Interviewer: The target is a PepSY-like beta-lactamase inhibitor from Prolixibacteraceae, possibly one domain of it: MDAKHFFTKLFSANKSTHTPPVVLTRFNQQFEHPLNVEWQKIGDQFEALFYKNELEHIARYAPTGEMTNLKVNLPLEQLPENIEAEAKKHGELMNVIRIENGKILKFELIVRDRQMNRYFLLISHEGEVIEKEKL

The starting binder is a nanobody: EVQLVESGGGLVQAGGSLRLSCAASGRTDDILAIGWFRQAPGKERTFVARIFWDGGGTYYADSVKGRFTISRDNAKNTVYLQMNSLKPEDTAIYYCAALTFGSGGGFEIYWGQGTQVTVSS

Folding the sequences together gives this model.
């Protein structure tokens, strides 16, 4: 999923009437007490948009029940210090999304500079800026 | 708080055009993006298009791509949806929504009241 489409997903979450039972079972095993769960089919995969511990989540599953991607909208203060330091070189931190894709960890950030321009940043867990785009 | 007011809906024959407007007021500096959504009778609300507030990057649902254009006047707090080649299946209440930065890094969504678009055969 394109990182910029996360924001469109927040707007457009639609319930799926036919999510495979194995996916539902795996989802409920992985997340206790999810709130406002909405399912959508994306290609051959299934995404849940939900709240857990007051944080917005998007979890993507293969039809076999394997979770293939997890995005979590974090509070700004939970961004690791090395990532925050790199982000602040680009502007004021406005939004933090943690991405888990298998064992790979990355961060999608929005920063705003002094001229009020907004930038999307994709940063590796080591602090490498992989992508920067003006929004 | 952000307030949104839609306008420009109406009755139009298939093949015709309409332009919807979404006027934003309030804390418009907090707006990340404006989106258009629609809800046909008895159906759930679905995404139509969105535009980033500053940079103007757009994204469209497949069902409207090539027919609808979302835009913003840089001098105004108003987003437009130009709808061309309208079809009866485009009949719906059209809503604009603002995705805004919330305190602490979350997002907040503000909705307009909606405007009716009816496309007759």
């Amino acid at each position: 999923m394109d990182a910029k489409h996360f924001f469109t997903k927040l707007f457009s979450a639609n319930k799926s009437t036919h999510t495979p039972p194995v996916v539902l079972t795996r989802f409920n095993q992985q997340f206790e007490h999810p709130l406002n769960v909405e399912w959508q089919k994306i290609g051959d995969q299934f995404e849940a948009l939900f709240y857990k511990n007051e944080l917005e989540h998007i979890a993507r599953y293969a039809p076999t029940g394997e979770m293939t991607n997890l995005k979590v909208n974090l509070p700004l203060e939970q961004l690791p210090e090395n990532i925050e330091a790199e982000a602040k070189k680009h502007g004021e931190l406005m939004n933090v999304i943690r991405i888990e894709n298998g064992k790979i960890l990355k961060f999608e950030l929005i920063v705003r500079d002094r001229q009020m321009n907004r930038y999307f940043l994709l940063i590796s867990h080591e602090g490498e800026v992989i992508e920067k785009e003006k929004l | 708080e952000v307030q949104l007011v839609e306008s420009g809906g109406g009755l139009v024959q298939a093949g015709g055009s309409l332009r919807l407007s979404c006027a934003a007021s309030g804390r418009t500096d907090d707006i990340l993006a404006i989106g258009w959504f629609r809800q046909a009778p008895g159906k759930e609300r679905t995404f139509v298009a969105r535009i980033f507030w500053d940079g103007g990057g757009t994204y469209y649902a497949d069902s409207v791509k090539g027919r609808f254009t979302i835009s913003r006047d840089n001098a105004k707090n108003t987003v437009y949806l130009q709808m061309n080649s309208l079809k009866p299946e485009d009949t719906a209440i059209y809503y604009c929504a603002a995705l805004t930065f919330g305190s602490g890094g979350g997002f907040e969504i503000y909705w307009g009241q909606g405007t009716q678009v009816t496309v007759s055969s």

Where do they meet?

Designer: Around the target's helical Phe7, Thr8 and Phe11, its strand residues Met94, Asn95, Ile110 and Arg118, and its terminal Leu135. Numbering is sequential along each chain, without an antibody scheme. Every structure and binding effect here is computed, not measured. Each candidate is compared with the template, the best design so far.

Interviewer: The binder's Arg50, in CDR2, hydrogen-bonds to target Thr8. Does Arg50Leu raise, lower or preserve binding?

Designer: It sharply lowers predicted binding. No reliable pose emerges, perhaps because leucine lacks arginine's reach and polar tip.

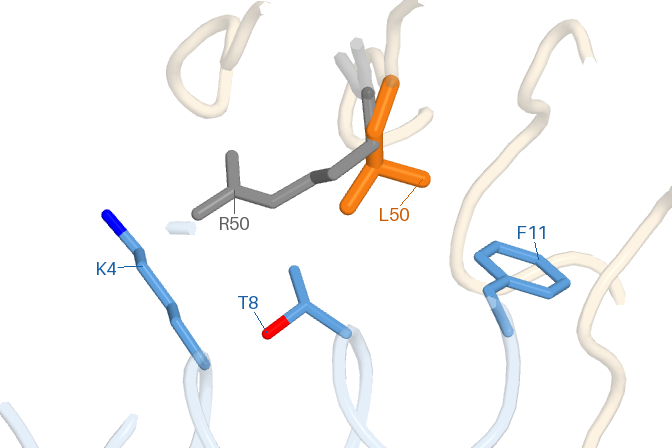
Arg50Leu near target Thr8 and Phe11, with the old side chain gray, the new one orange and the target's residues blue. Only one of the repeated predictions is pictured each time, with dashes for its possible hydrogen bonds; the description keeps to bonds found in a majority of the models.

Interviewer: Can Arg50Tyr be regarded as beneficial?

Designer: No, it is predicted to be detrimental. Tyrosine keeps the Thr8 hydrogen bond and packs against target Thr8 and Phe11, but some packing elsewhere goes. That bond alone is apparently insufficient; arginine's charge or flexibility may matter.

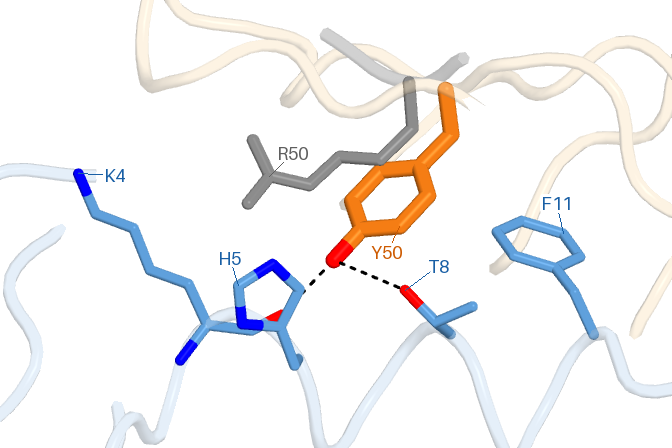
Arg50Tyr near target His5, Thr8 and Phe11.

Interviewer: In CDR3, Phe101 rests on target Met94 and Ile110. Can I order Phe101Arg without losing binding?

Designer: No, predicted binding drops steeply, with no dependable pose. A positive charge probably suits neither that greasy patch nor the target's nearby Arg112 and Arg118.

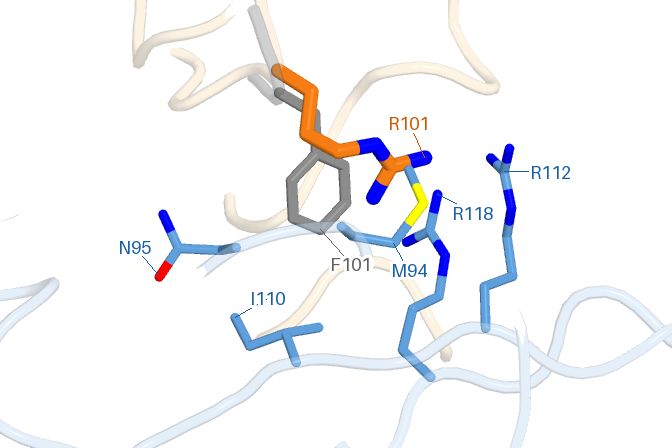
Phe101Arg, overlaid on the template's pose, near target Met94, Ile110, Arg112 and Arg118.

Interviewer: The backbone of CDR3's Gly105 hydrogen-bonds to target Asn73 and Asn95. What does Gly105Leu with Arg50Ser do?

Designer: It greatly lowers predicted binding, leaving the pose uncertain. Either replacement could be responsible.

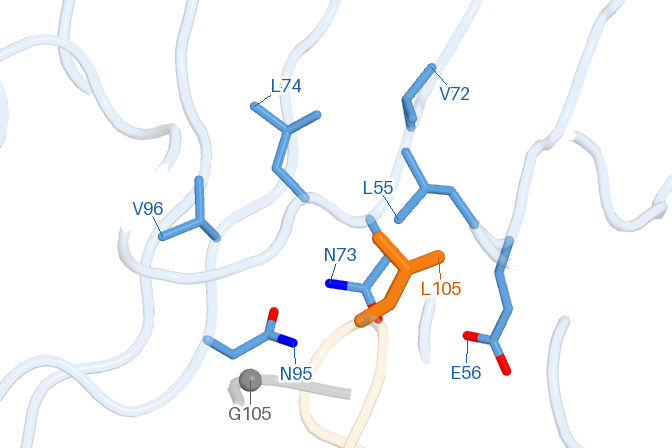
Gly105Leu, overlaid on the template's pose, near target Asn73 and Asn95.

Interviewer: Back at the ring touching Met94 and Ile110, is Phe101Tyr beneficial?

Designer: No, it is modelled as detrimental. Tyrosine keeps both contacts and reaches target Arg118, but binder Asp54 stops packing there, and Gly104 loses its backbone bond to target Leu76. The hydroxyl may unsettle the fit.

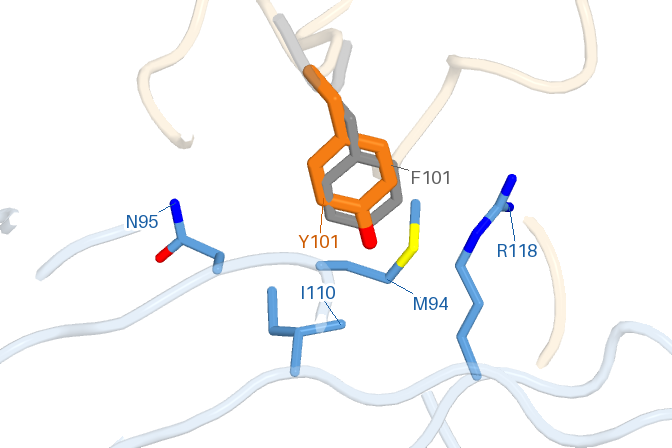
Phe101Tyr near target Met94, Ile110 and Arg118.

Interviewer: CDR3's Phe107 packs against target Phe7, Leu10 and Asn95. Is Phe107Asn safe to order?

Designer: No, expect much weaker binding. The complex cannot be placed with confidence, plausibly because a small amide leaves a largely hydrophobic hollow unfilled.

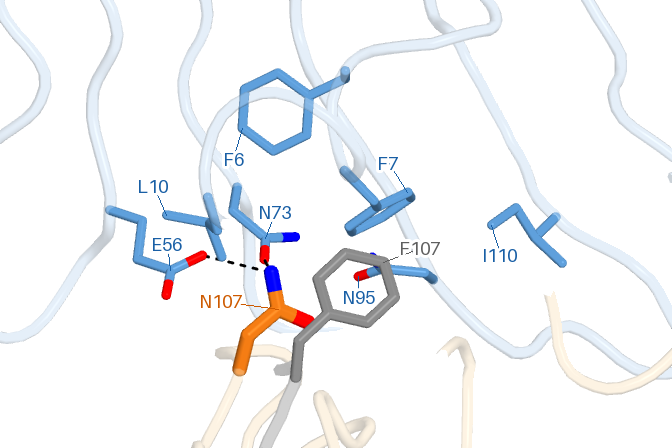
Phe107Asn near target Phe7, Leu10 and Asn95.

Interviewer: CDR1's Leu32 touches target Phe7 and Ile110, and CDR3's Leu99 touches Phe7 and Phe11. Which way does Leu32Tyr with Leu99Glu move binding?

Designer: Far down, in the prediction, with no settled pose. A charge against aromatic rings could be costly, as could tyrosine's bulk; the pair doesn't separate them.

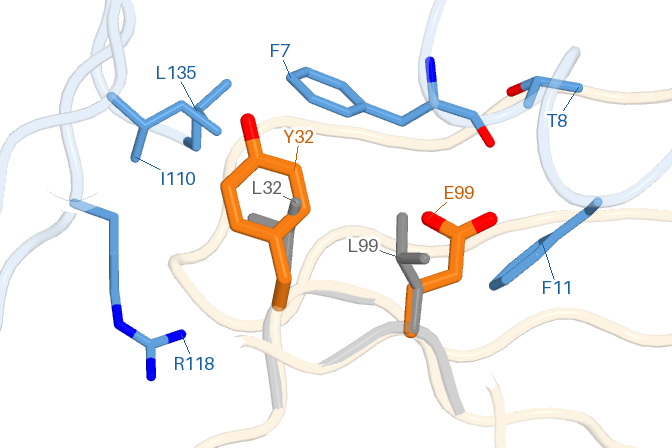
Leu32Tyr and Leu99Glu, overlaid on the template's pose, near target Phe7, Phe11 and Ile110.

Interviewer: CDR1's Ala33 only grazes target Phe11. Does Ala33Leu help when paired with Gly105Asn, at the glycine bonding to Asn73 and Asn95?

Designer: No, the pair is predicted to be very detrimental, and the pose is unreliable. The loop may need glycine's compactness, but neither replacement is isolated.

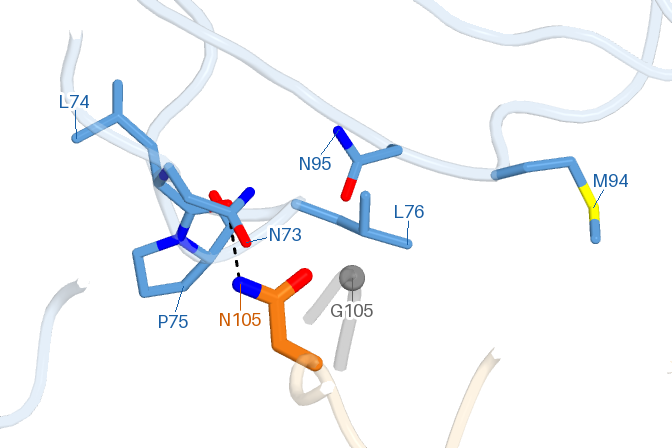
Gly105Asn near target Asn73 and Asn95.

Interviewer: Can I order Leu32Ile, at the leucine against target Phe7 and Ile110?

Designer: No, computed binding falls heavily, and no trustworthy pose remains. Isoleucine branches closer to the backbone, so shape probably matters here beyond greasiness.

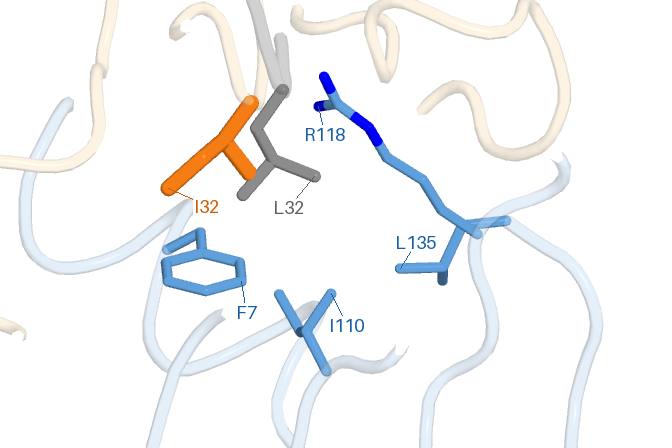
Leu32Ile near target Phe7, Ile110 and Arg118.

Interviewer: What about Arg50Ser alone, replacing the partner of target Thr8?

Designer: It lowers predicted binding drastically, again without a clear pose. Serine is probably too short. This could account for the earlier pair's result, leaving Gly105Leu's effect unknown.

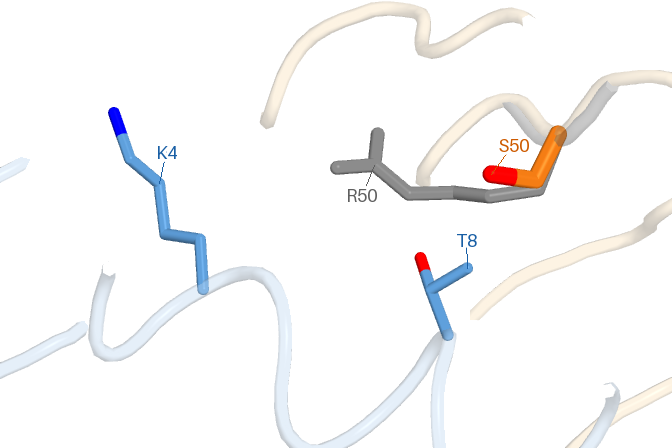
Arg50Ser, overlaid on the template's pose, near target Lys4 and Thr8.

Interviewer: Leu32 and Phe107 both touch target Phe7. Is Leu32Pro with Phe107Leu beneficial?

Designer: No, it is modelled as strongly detrimental, with no convincing placement. Proline may distort CDR1, or leucine may underfill the ring's space.

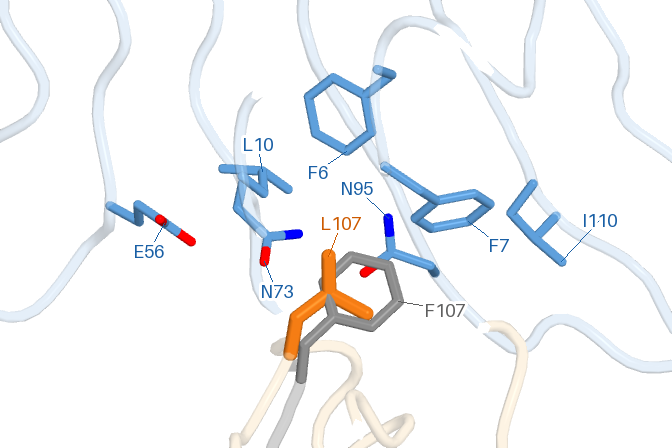
Phe107Leu near target Phe7, Leu10 and Ile110.

Interviewer: CDR3's Gly104 makes a backbone hydrogen bond with target Leu76. Can I order Gly104Pro without losing binding?

Designer: Yes, predicted binding improves, and this becomes the template. Proline only brushes target Leu76 and Glu77. Gly105 loses its hydrogen bonds, while Phe107's backbone gains one to target Glu56. The contacts don't explain the gain; proline may stiffen the loop in a useful shape.

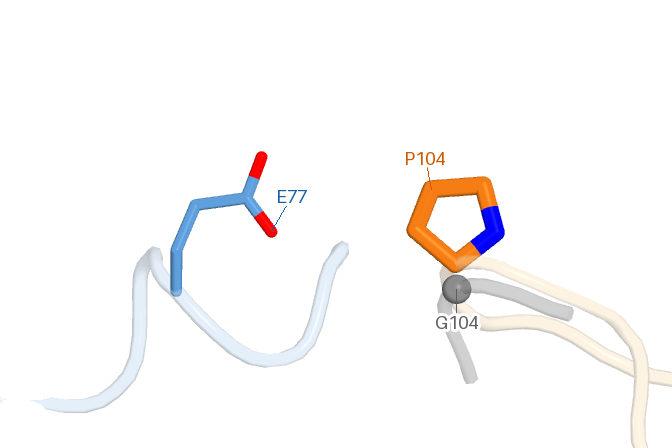
Gly104Pro near target Glu77.

Interviewer: CDR2's Gly55 bonds backbone to backbone with target Leu135. Does Gly55Phe raise, lower or preserve binding?

Designer: It roughly preserves predicted binding, so the template keeps glycine. The bond survives and the ring lies against target Lys134 and Leu135, but packing at a chain end may be worth little.

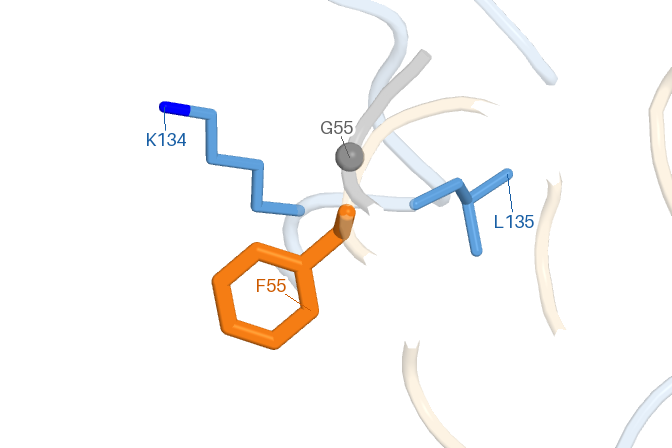
Gly55Phe near target Lys134 and Leu135.

Interviewer: Its neighbour Asp54 packs against target Arg118 and forms a salt bridge with it. Is Asp54Asn beneficial?

Designer: Yes, it is predicted to be, and it joins Pro104 in the template. Asparagine hydrogen-bonds to Arg118, its backbone bonds to target Leu135, and Gly105 regains its bond to Asn73. A neutral amide may be easier to bury, or sit better near the target's negative C-terminus.

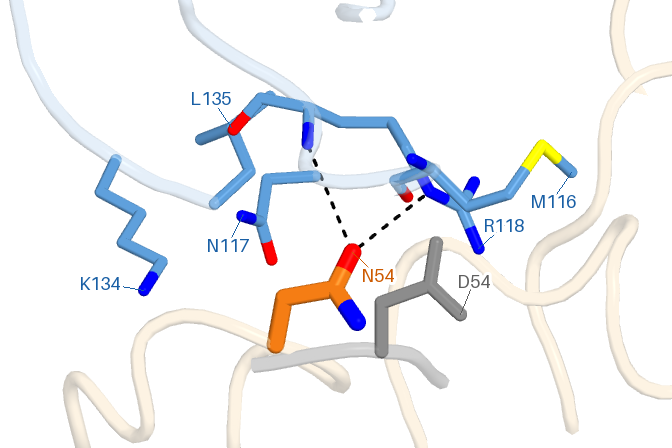
Asp54Asn near target Met116, Arg118 and Leu135.

Interviewer: CDR1's Asp29 touches target Met116, its backbone bonding to Arg118. Phe107 now contacts target Phe6, Phe7, Leu10, Asn95 and Ile110. Can I order Asp29Phe with Phe107Leu?

Designer: No, expected binding drops a long way. Phe29 keeps its contacts and adds target Arg112, but Leu107 holds only Phe7 and Leu10, and Asn54 loses its Arg118 bond. I suspect the missing ring, though neither replacement appears alone.

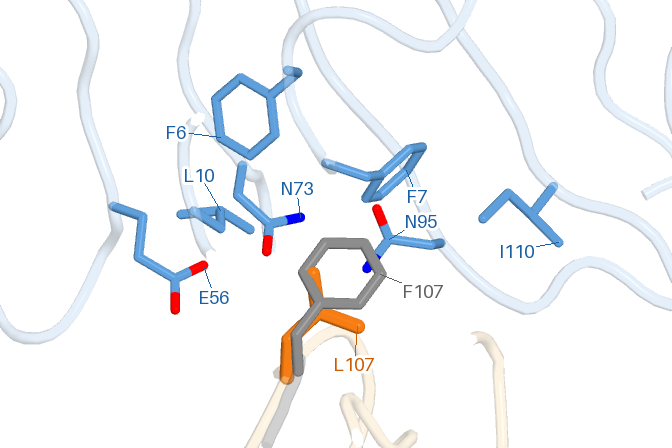
Phe107Leu near target Phe6, Phe7, Leu10, Asn95 and Ile110.

Interviewer: Ala33 skims target Phe11, and CDR2's Phe52 packs against target His5, Phe7, Thr8 and Leu135. What does Ala33Leu with Phe52Tyr do?

Designer: It raises predicted binding, and both enter the template. Leu33 packs against Phe7 and Phe11, while Tyr52 hydrogen-bonds to His5 and still touches Phe7 and Leu135. Either could supply the gain. Leucine's fit here also casts suspicion on Gly105Asn in the earlier pair, though the template has changed.

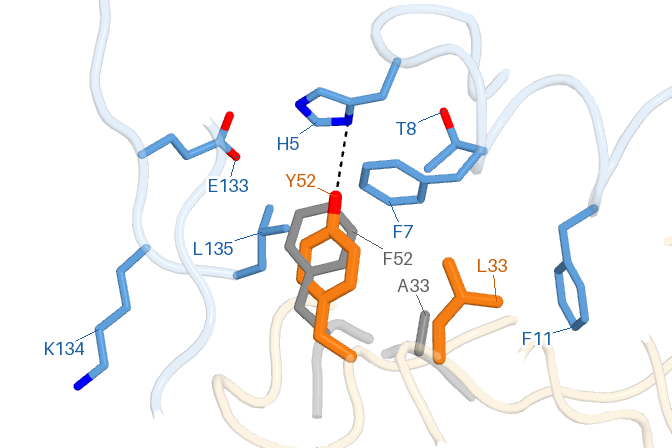
Phe52Tyr and Ala33Leu near target His5, Phe7, Phe11 and Leu135.

Interviewer: With Leu33 against target Phe7 and Phe11, is Leu33His beneficial?

Designer: No, it is predicted to be severely detrimental. Histidine keeps only Phe11. Binder Tyr52 loses its His5 bond, and Arg50 loses a salt bridge it has by now formed with target Asp2. A polar ring seems ill suited to this hydrophobic spot.

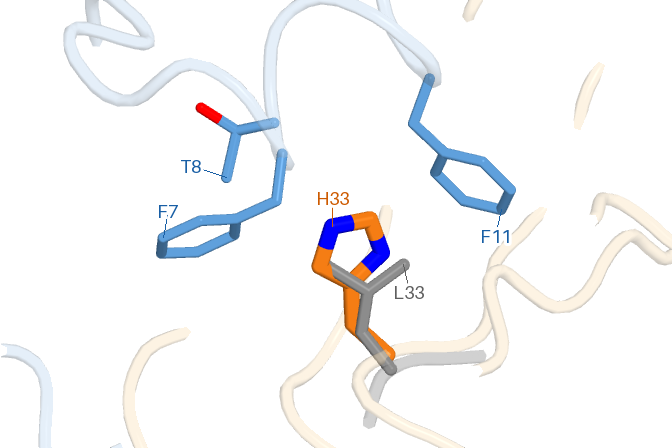
Leu33His near target Phe7, Thr8 and Phe11.

Interviewer: Which design comes out best?

Designer: The one carrying Ala33Leu, Phe52Tyr, Asp54Asn and Gly104Pro, predicted to bind far better than the start, with a confidently modelled interface: EVQLVESGGGLVQAGGSLRLSCAASGRTDDILLIGWFRQAPGKERTFVARIYWNGGGTYYADSVKGRFTISRDNAKNTVYLQMNSLKPEDTAIYYCAALTFGSPGGFEIYWGQGTQVTVSS

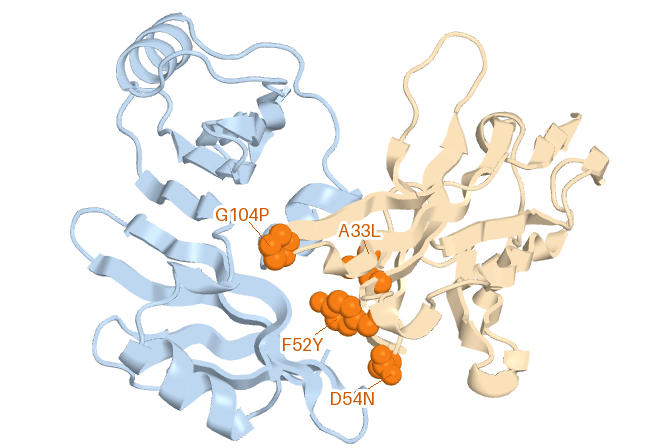
The final complex, target pale blue and binder pale orange, with side chains that differ from the start as orange spheres.

Interviewer: So what does this target want?

Designer: The predictions favor hydrophobic cover for its Phe7 and Phe11, supplied by binder Leu32, Leu33 and Leu99, with framework Phe37 and Phe47. They favor phenylalanine at binder 101, against target Met94 and Ile110, and at 107, against Phe6, Phe7 and Leu10.

Around that core, they favor binder Arg50 reaching target Asp2, a neutral Asn54 beside Arg118, and possibly Tyr52 bonding to His5. In CDR3, they favor proline at 104 and, less certainly, keeping glycine at 105.

They argue against polar or charged side chains in the core, shrinking Phe107, replacing Arg50, and even the modest reshaping of Leu32 to isoleucine. Extra bulk at binder 55 brings no predicted gain.